The target is Halobacterial output domain-containing protein.

Target sequence: MAAPSKRSPDPDGDRPSKAIIAAIACHEGVDVTAVEPPAYDPLYSVVDPGALDEIFREHASPTTRVTLTYAGYEVIVFGDGRVEVTDPPTGETVARRFRD

Starting nanobody, numbered sequentially along its chain: QVQLVESGGGLVQPGGSLRLSCAASRSIDFFTWVGWYRQAPGKERESVASHYLDYFGLYADSVKGRFTISRDNAKNTVYLQMNSLKPEDTAVYYCTTTDGSTLKTSWGQGTQVTVSS

Backbone model:
């Protein structure tokens, strides 16, 4: 019997949508609660956050990827449970995990 | 224009709990952003919790794991459950809603929370 990977709740994300918001907040140097209108367009403007999260809910292949542009950043969500958000002008990447 | 009325504040000992409620005068729906701010005497107003549309709650680092924002759209009500309260949580707490189409933000009058032995 494999032990479930029960890390304590990670407030940065238990889902891709939250992980994206956390990575944006990190790039911008603001709290996650500040990533909202009017300062920031909602993630819904480029993808339904619920639909995105469903793609990666279970049994996603580790090679599955979703790529989108949001708030001027390049976002890649990986089937192995991570999100990478890159600032194109600087090339700086912030990574977050939504699954252990 | 949305009017917001907060309730549930009061005096509580450290380690205690309070549940704040915010009644909205008009329907809140999927496209309504809701949140809670607080302001302690002599300090700037700070965001405490935000509900990302109707999807999930986000929290300031200082309250993560202790506070939970929720919303009941059928009752036009927003909640903040505050557990494990500390003296530094003492502040006036304000409810907010932001209309997703107009981007106008409404603020409540505030409710005082005091955490003191």
């Amino acid at each position: 019997m494999a032990a479930p990977s029960k890390r304590s709740p990670d407030p940065d994300g238990d889902r891709p949508s939250k992980a994206i918001i956390a990575a944006i907040a990190c790039h911008e140097g603001v709290d996650v609660t500040a990533v909202e209108p009017p300062a920031y367009d909602p993630l819904y403007s480029v993808v339904d956050p619920g639909a995105l999260d469903e793609i990666f809910r279970e049994h996603a292949s580790p090679t599955t990827r979703v790529t989108l542009t949001y708030a001027g950043y390049e976002v890649i969500v990986f089937g192995d449970g991570r999100v990478e958000v890159t600032d194109p002008p600087t090339g700086e990447t912030v990574a977050r995990r939504f699954r252990d | 224009q949305v009017q917001l009325v907060e309730s549930g504040g009061g005096l509580v000992q450290p380690g205690g709990s309070l549940r704040l409620s915010c009644a909205a005068s008009r329907s809140i729906d999927f496209f309504t952003w809701v949140g809670w701010y607080r302001q302690a005497p002599g300090k700037e107003r700070e965001s405490v919790a935000s509900h990302y549309l109707d999807y999930f709650g986000l929290y300031a680092d200082s309250v993560k794991g202790r506070f939970t924002i929720s919303r009941d759209n059928a009752k036009n009500t927003v909640y903040l459950q505050m557990n494990s309260l500390k003296p530094e949580d003492t502040a006036v707490y304000y409810c907010t809603t932001t209309d997703g189409s107009t981007l106008k933000t409404s603020w409540g009058q505030g409710t005082q929370v005091t955490v003191s032995s």

All structures and all gains or losses in binding are computational predictions, unconfirmed by measurement.

## Variant 1: T32Y and L58I

The binder receives T32Y in CDR1 and L58I in CDR2, and ranks far lower than the starting sequence. T32 has no stable contact, whereas L58 rests against target V32. The variant cannot be placed confidently on the target, and this pair alone cannot show which substitution is responsible.

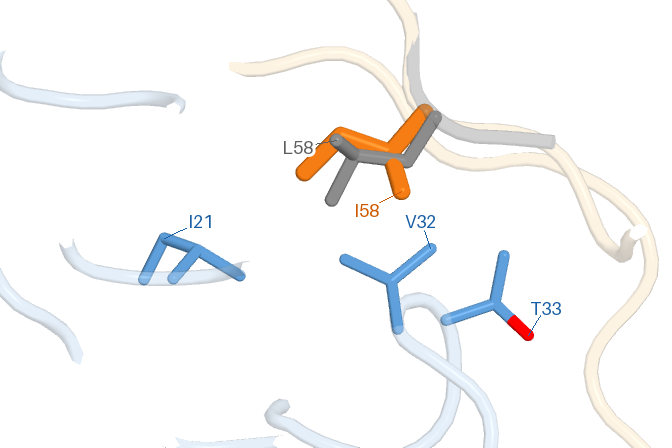
L58I is shown with the old side chain gray, the new one orange, and target I21, V32 and T33 blue. Only one of the repeated predictions is pictured each time, with dashes for its possible hydrogen bonds; the text goes by what most predictions agree on, which may be fewer bonds.

## Variant 2: L58I

Alone, L58I is far inferior by the score. Leucine's packing against target V32 gives way to an uncertain pose. Isoleucine is equally large but branches nearer the backbone, suggesting that shape matters here.

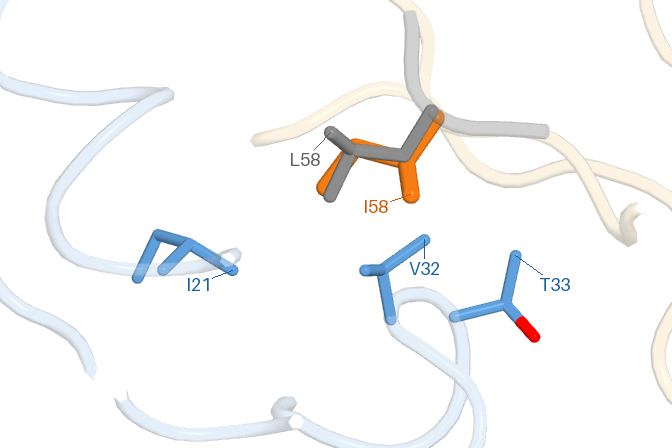
L58I is shown with target I21, V32 and T33.

## Variant 3: L53P and G57Q

With L53P and G57Q in CDR2, the modelled interface deteriorates sharply. In the parent sequence, L53 only grazes target Y44 and G57 target K18, yet the variant has no reliable pose. Adding proline and removing glycine both restrict the backbone, so either might distort the loop.

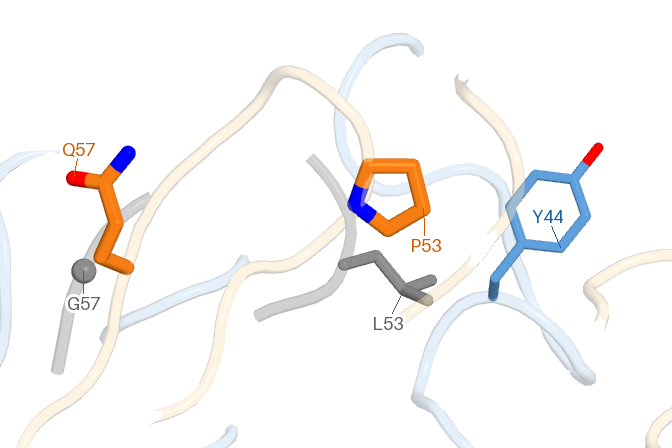
L53P and G57Q appear with target Y44.

## Variant 4: T32Y

T32Y by itself ranks lower. This CDR1 threonine has no lasting contact to lose, and the tyrosine variant's placement is uncertain, so the contacts do not explain the decline.

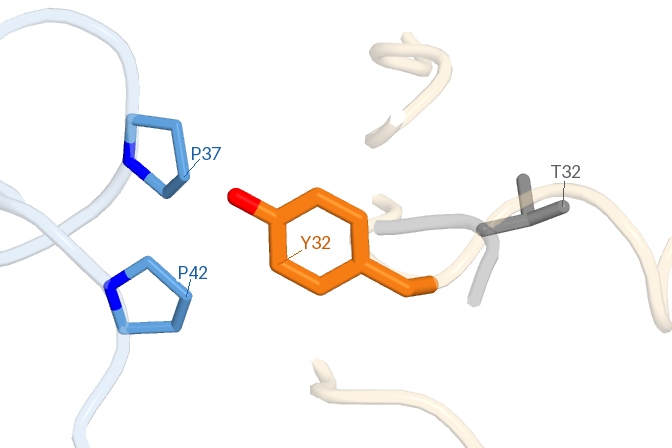
T32Y is overlaid on the earlier design's pose, with target P37 and P42.

## Variant 5: F56Y

The CDR2 substitution F56Y ranks far lower. Phenylalanine lies against target R15, S17 and K18, while tyrosine yields no dependable pose. The site may have little tolerance for an added hydroxyl.

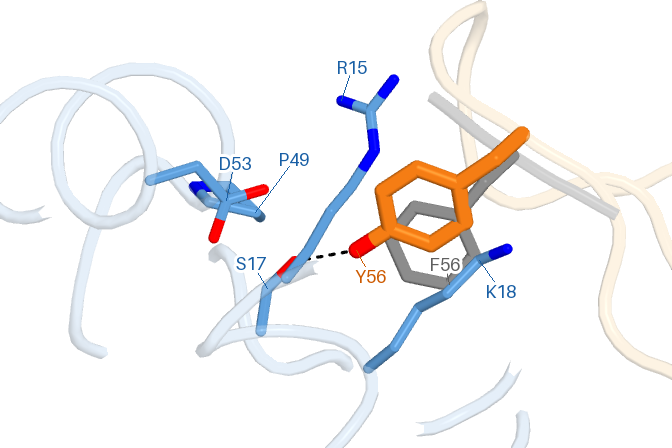
F56Y is shown with target R15, S17, K18, P49 and D53.

## Variant 6: Y55K and Y59L

Combining Y55K and Y59L in CDR2 leaves the ranking about level, and the parent sequence stays. Y55 hydrogen-bonds to target D48 and packs against P49 and G50; K55 instead makes a backbone hydrogen bond to target R15. Binder G57 gains one to target K18, while position 59 still only brushes target V32 and T33. Gains and losses may cancel.

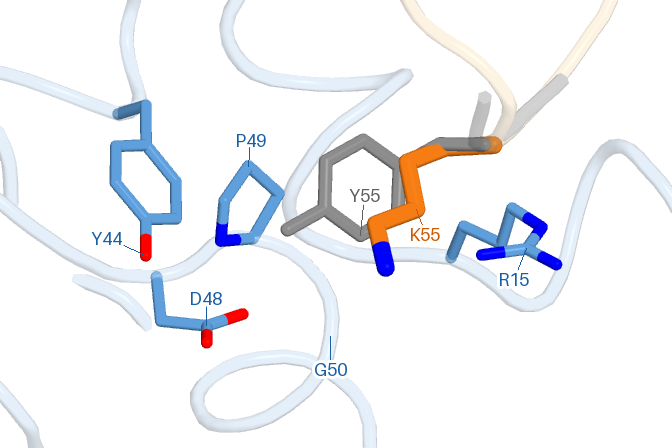
Y55K appears with target R15, Y44, D48, P49 and G50.

## Variant 7: T32Y and T105K

T32Y together with T105K in CDR3 is superior by the score, and both enter the parent sequence. Neither threonine has a stable target contact, nor does Y32, but K105 forms a salt bridge with target E36. Binder G57 also gains a backbone hydrogen bond to target K18. Since T32Y alone ranks lower, the new charge pairing is the likely source of the gain.

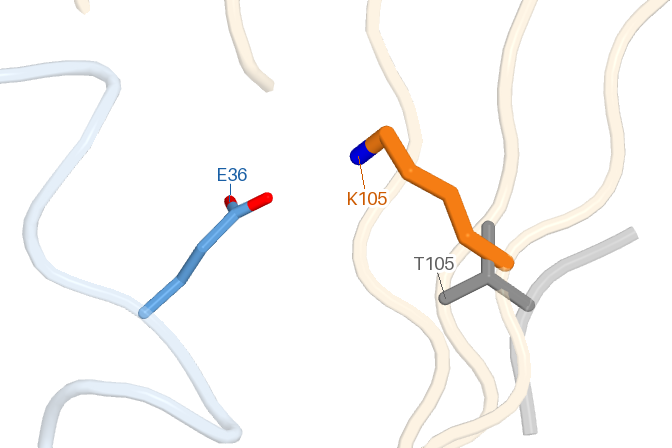
T105K is shown with target E36.

## Variant 8: S50G and Y55F

S50G and Y55F, both in CDR2, make the modelled interface deteriorate greatly. S50 touches target T33 and hydrogen-bonds to E36; Y55 now meets target P49 and bonds through its backbone to R15. The variant has no trustworthy pose. Losing the serine hydroxyl could be costly, but the two effects are not separated.

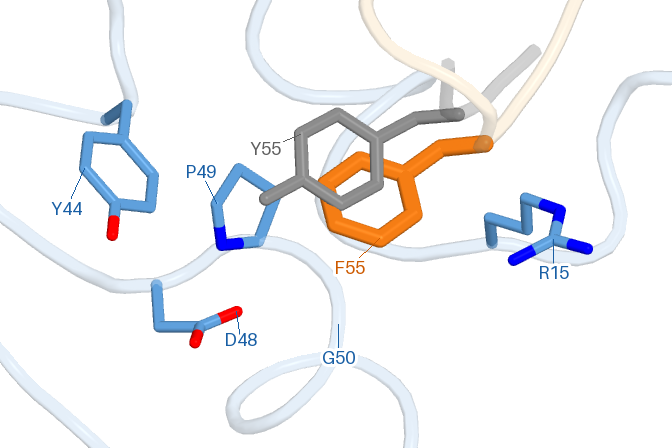
Y55F appears with target R15, Y44, D48, P49 and G50.

## Variant 9: L58I

In the updated parent sequence, L58I ranks far lower. Leucine here contacts target K18 as well as V32, while isoleucine leaves the pose unresolved. The added salt bridge apparently cannot offset the altered branching.

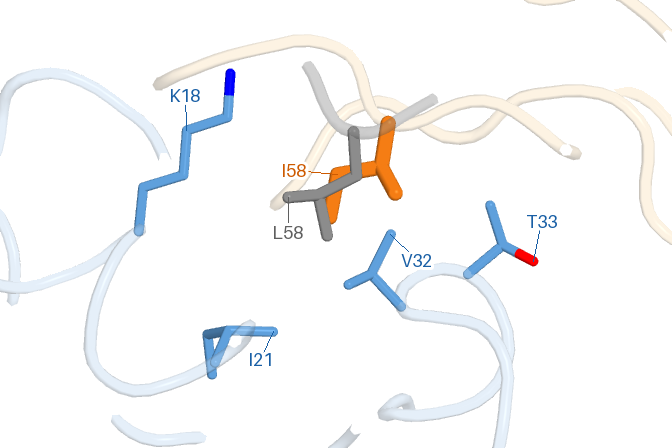
L58I is shown with target K18, I21, V32 and T33.

## Variant 10: F56I

F56I is far inferior by the score. Without the ring against target R15, S17 and K18, no convincing pose emerges. Hydrophobicity alone seems insufficient; a flat ring may better fit the long carbon stretches of arginine and lysine.

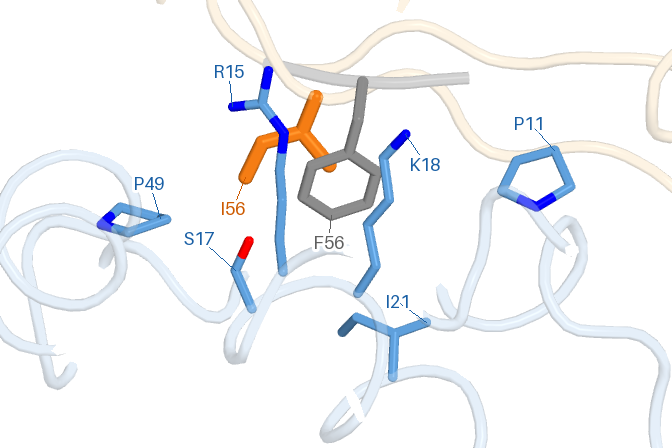
F56I appears with target P11, R15, S17, K18, I21 and P49.

## Variant 11: Y55S

With Y55S, the binder ranks lower. Serine keeps neither tyrosine's contact with target P49 nor its backbone hydrogen bond to R15, although binder L53 gains packing against target Y44. Serine is probably too short to cover the proline.

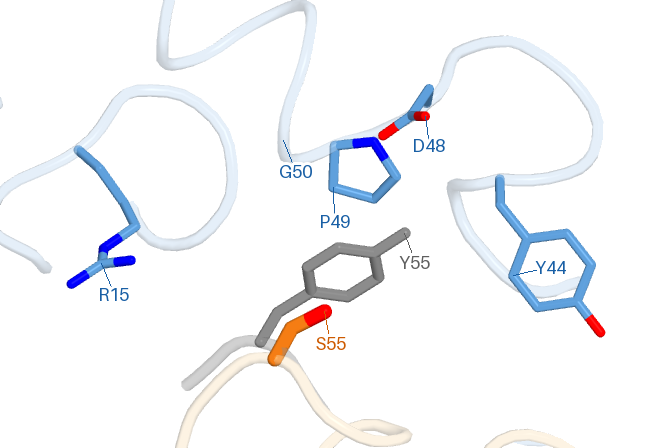
Y55S is shown with target R15, Y44, D48, P49 and G50.

## Variant 12: F56H

The modelled interface deteriorates severely with F56H. Packing against target R15, S17 and K18 gives way to an unreliable placement. Histidine retains a flat ring, but its smaller size and greater polarity may suit this patch poorly.

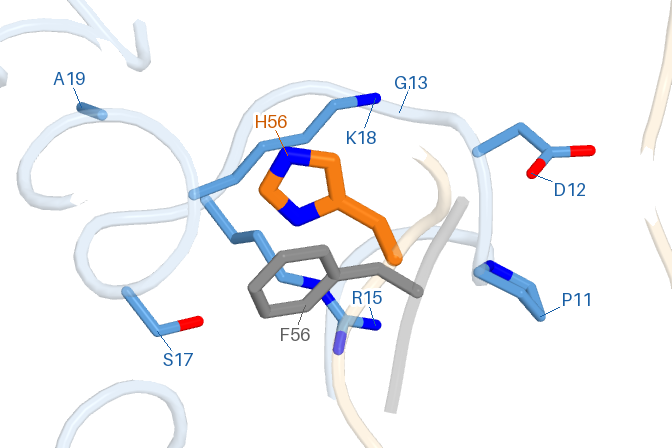
F56H is overlaid on the earlier design's pose, with target residues including R15, S17 and K18.

## Variant 13: G57Q

G57Q alone is inferior by the score. Glycine's backbone hydrogen bond to target K18 dwindles to a glancing contact. Binder S50 loses target T33 and E36, and binder W33 also loses E36. Binder W33 and L53 gain target Y44, and binder Y55 bonds to target D48, but this rearrangement apparently fails to repay the losses.

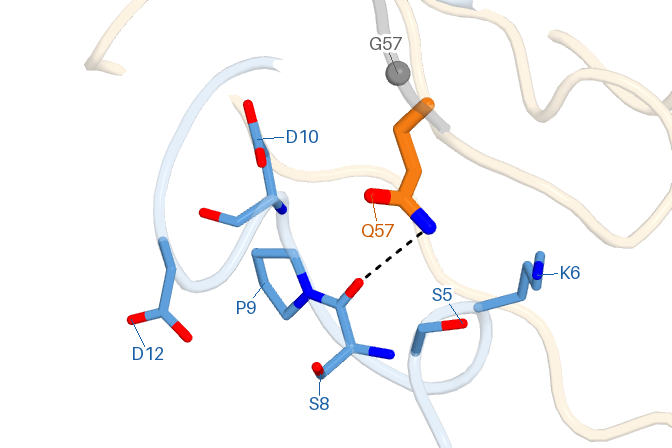
G57Q appears with target S5, K6, S8, P9, D10 and D12.

## Variant 14: Y55L

With Y55L, the modelled interface improves, and the substitution is carried forward. Leucine retains the contact with target P49, though the backbone hydrogen bond to R15 is absent. Binder W33 and L53 both gain packing against target Y44. A compact hydrophobic side chain may cover the proline while letting its neighbours settle closer.

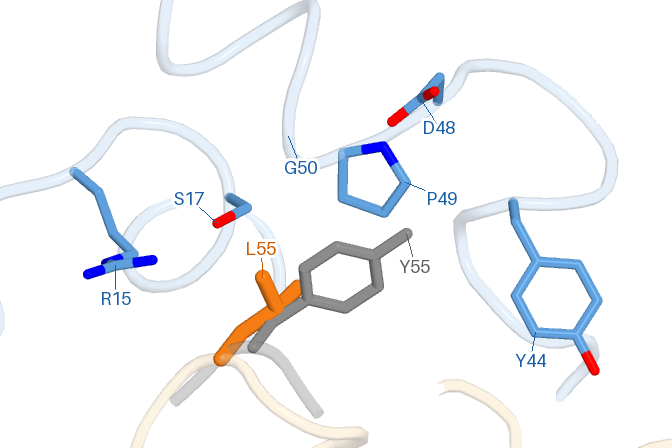
Y55L is shown with target R15, S17, Y44, D48, P49 and G50.

## Variant 15: Y59Q

Y59Q in CDR2 ranks higher and joins the parent sequence. Like tyrosine, glutamine only skims target V32 and T33, but it also brushes D31. Binder framework residue D61 gains a backbone hydrogen bond to target D31, so the benefit may be indirect.

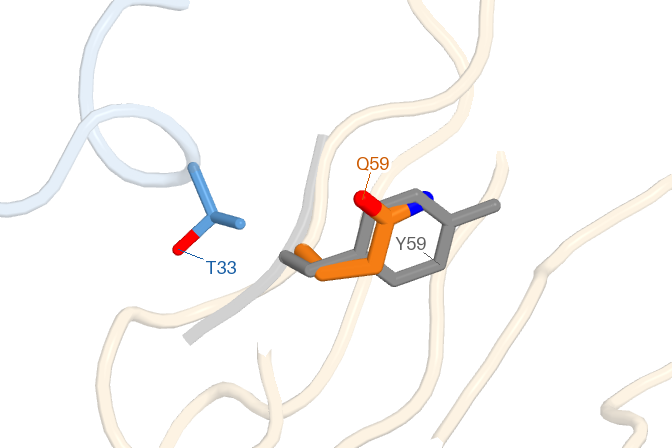
Y59Q appears with target T33.

## Variant 16: L58I

Against this parent sequence, L58I is far inferior by the score. This time the pose is interpretable: isoleucine keeps target V32 but trades K18 for T33. The shift suggests that leucine's shape is better suited to spanning target K18 and V32.

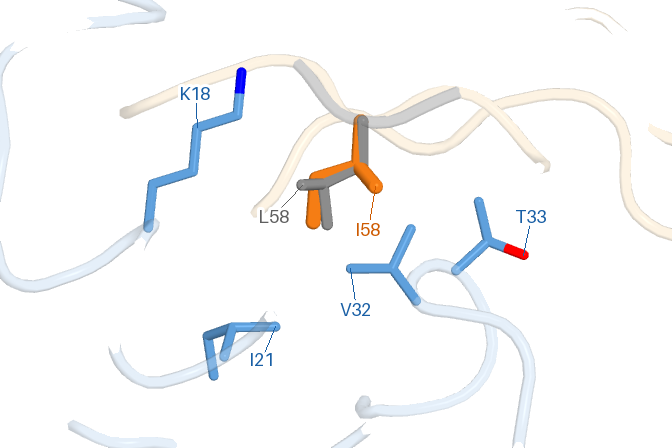
L58I is shown with target K18, I21, V32 and T33.

## Variant 17: F31S and L55M

Pairing F31S in CDR1 with L55M in CDR2 ranks far lower. S31 loses phenylalanine's packing against target Y44. M55 keeps target P49 but lacks the backbone hydrogen bond to R15 that L55 makes in the current parent sequence. Binder S50 loses its bond to target E36, while binder L103 gains target P37. The lost aromatic contact is a plausible cause, though neither substitution is isolated.

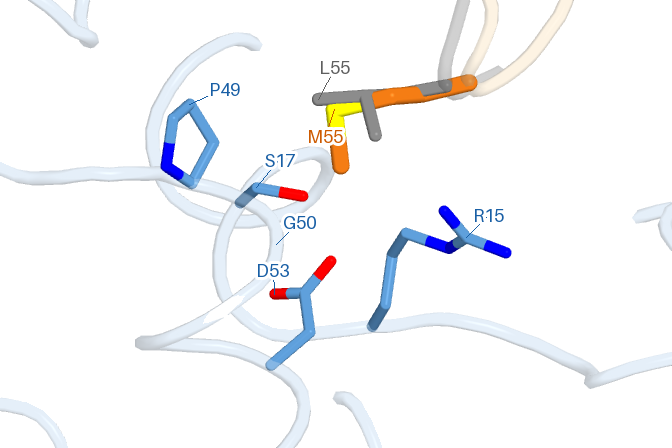
L55M appears with target R15, S17, P49, G50 and D53.

## Variant 18: F56H

When F56H enters this background, the modelled interface deteriorates sharply. Phenylalanine still rests on target R15, S17 and K18, and histidine again leaves the pose uncertain. Gains elsewhere do not appear to relax the preference for a nonpolar ring.

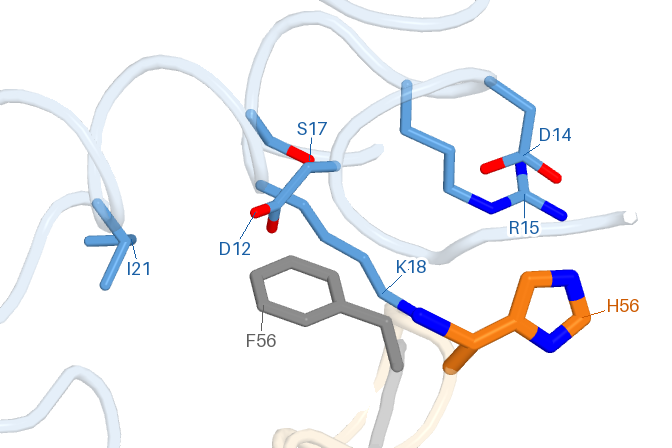
F56H is shown with target D12, D14, R15, S17, K18 and I21.

## What the target asks of a binder

The best design carries T32Y, Y55L, Y59Q and T105K. It ranks far higher than the start and has a confidently predicted interface.

Final sequence: QVQLVESGGGLVQPGGSLRLSCAASRSIDFFYWVGWYRQAPGKERESVASHYLDLFGLQADSVKGRFTISRDNAKNTVYLQMNSLKPEDTAVYYCTTTDGSTLKKSWGQGTQVTVSS

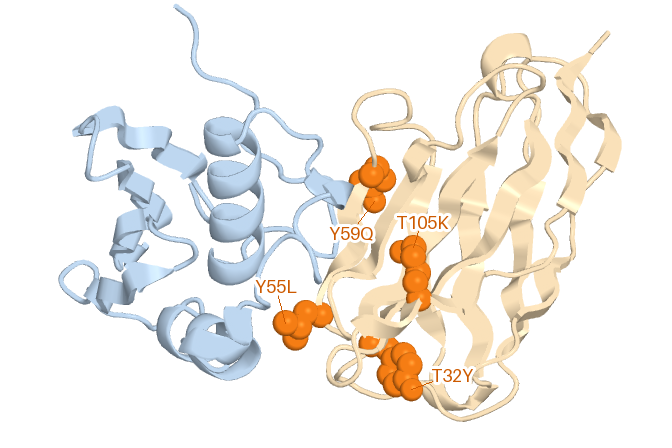
The final complex shows the target in pale blue and the binder in pale orange, with substituted side chains as orange spheres.

The predictions favor an interface centred on CDR2: phenylalanine at 56 against target R15, S17 and K18, glycine at 57 bonding to target K18, and leucine at 58 spanning target K18 and V32. At 55, leucine is preferred to tyrosine or serine against target P49; at 59, glutamine is preferred to tyrosine.

Around this core, binder F31, W33 and L53 supply hydrophobic packing against target Y44, while binder Y52 meets target I21 and the backbone of L43. Target E36 takes a hydrogen bond from binder S50 and a salt bridge from K105, and target T33 bonds to binder S47. The binder's Y32 is retained without evidence of a benefit of its own.

The predictions disfavor isoleucine at 58, glutamine at 57, serine at 55, and tyrosine, histidine or isoleucine at 56. F31S, S50G and L53P also warrant caution, though each is tested only in a pair. At 56 and 58, even conservative substitutions carry a large predicted cost.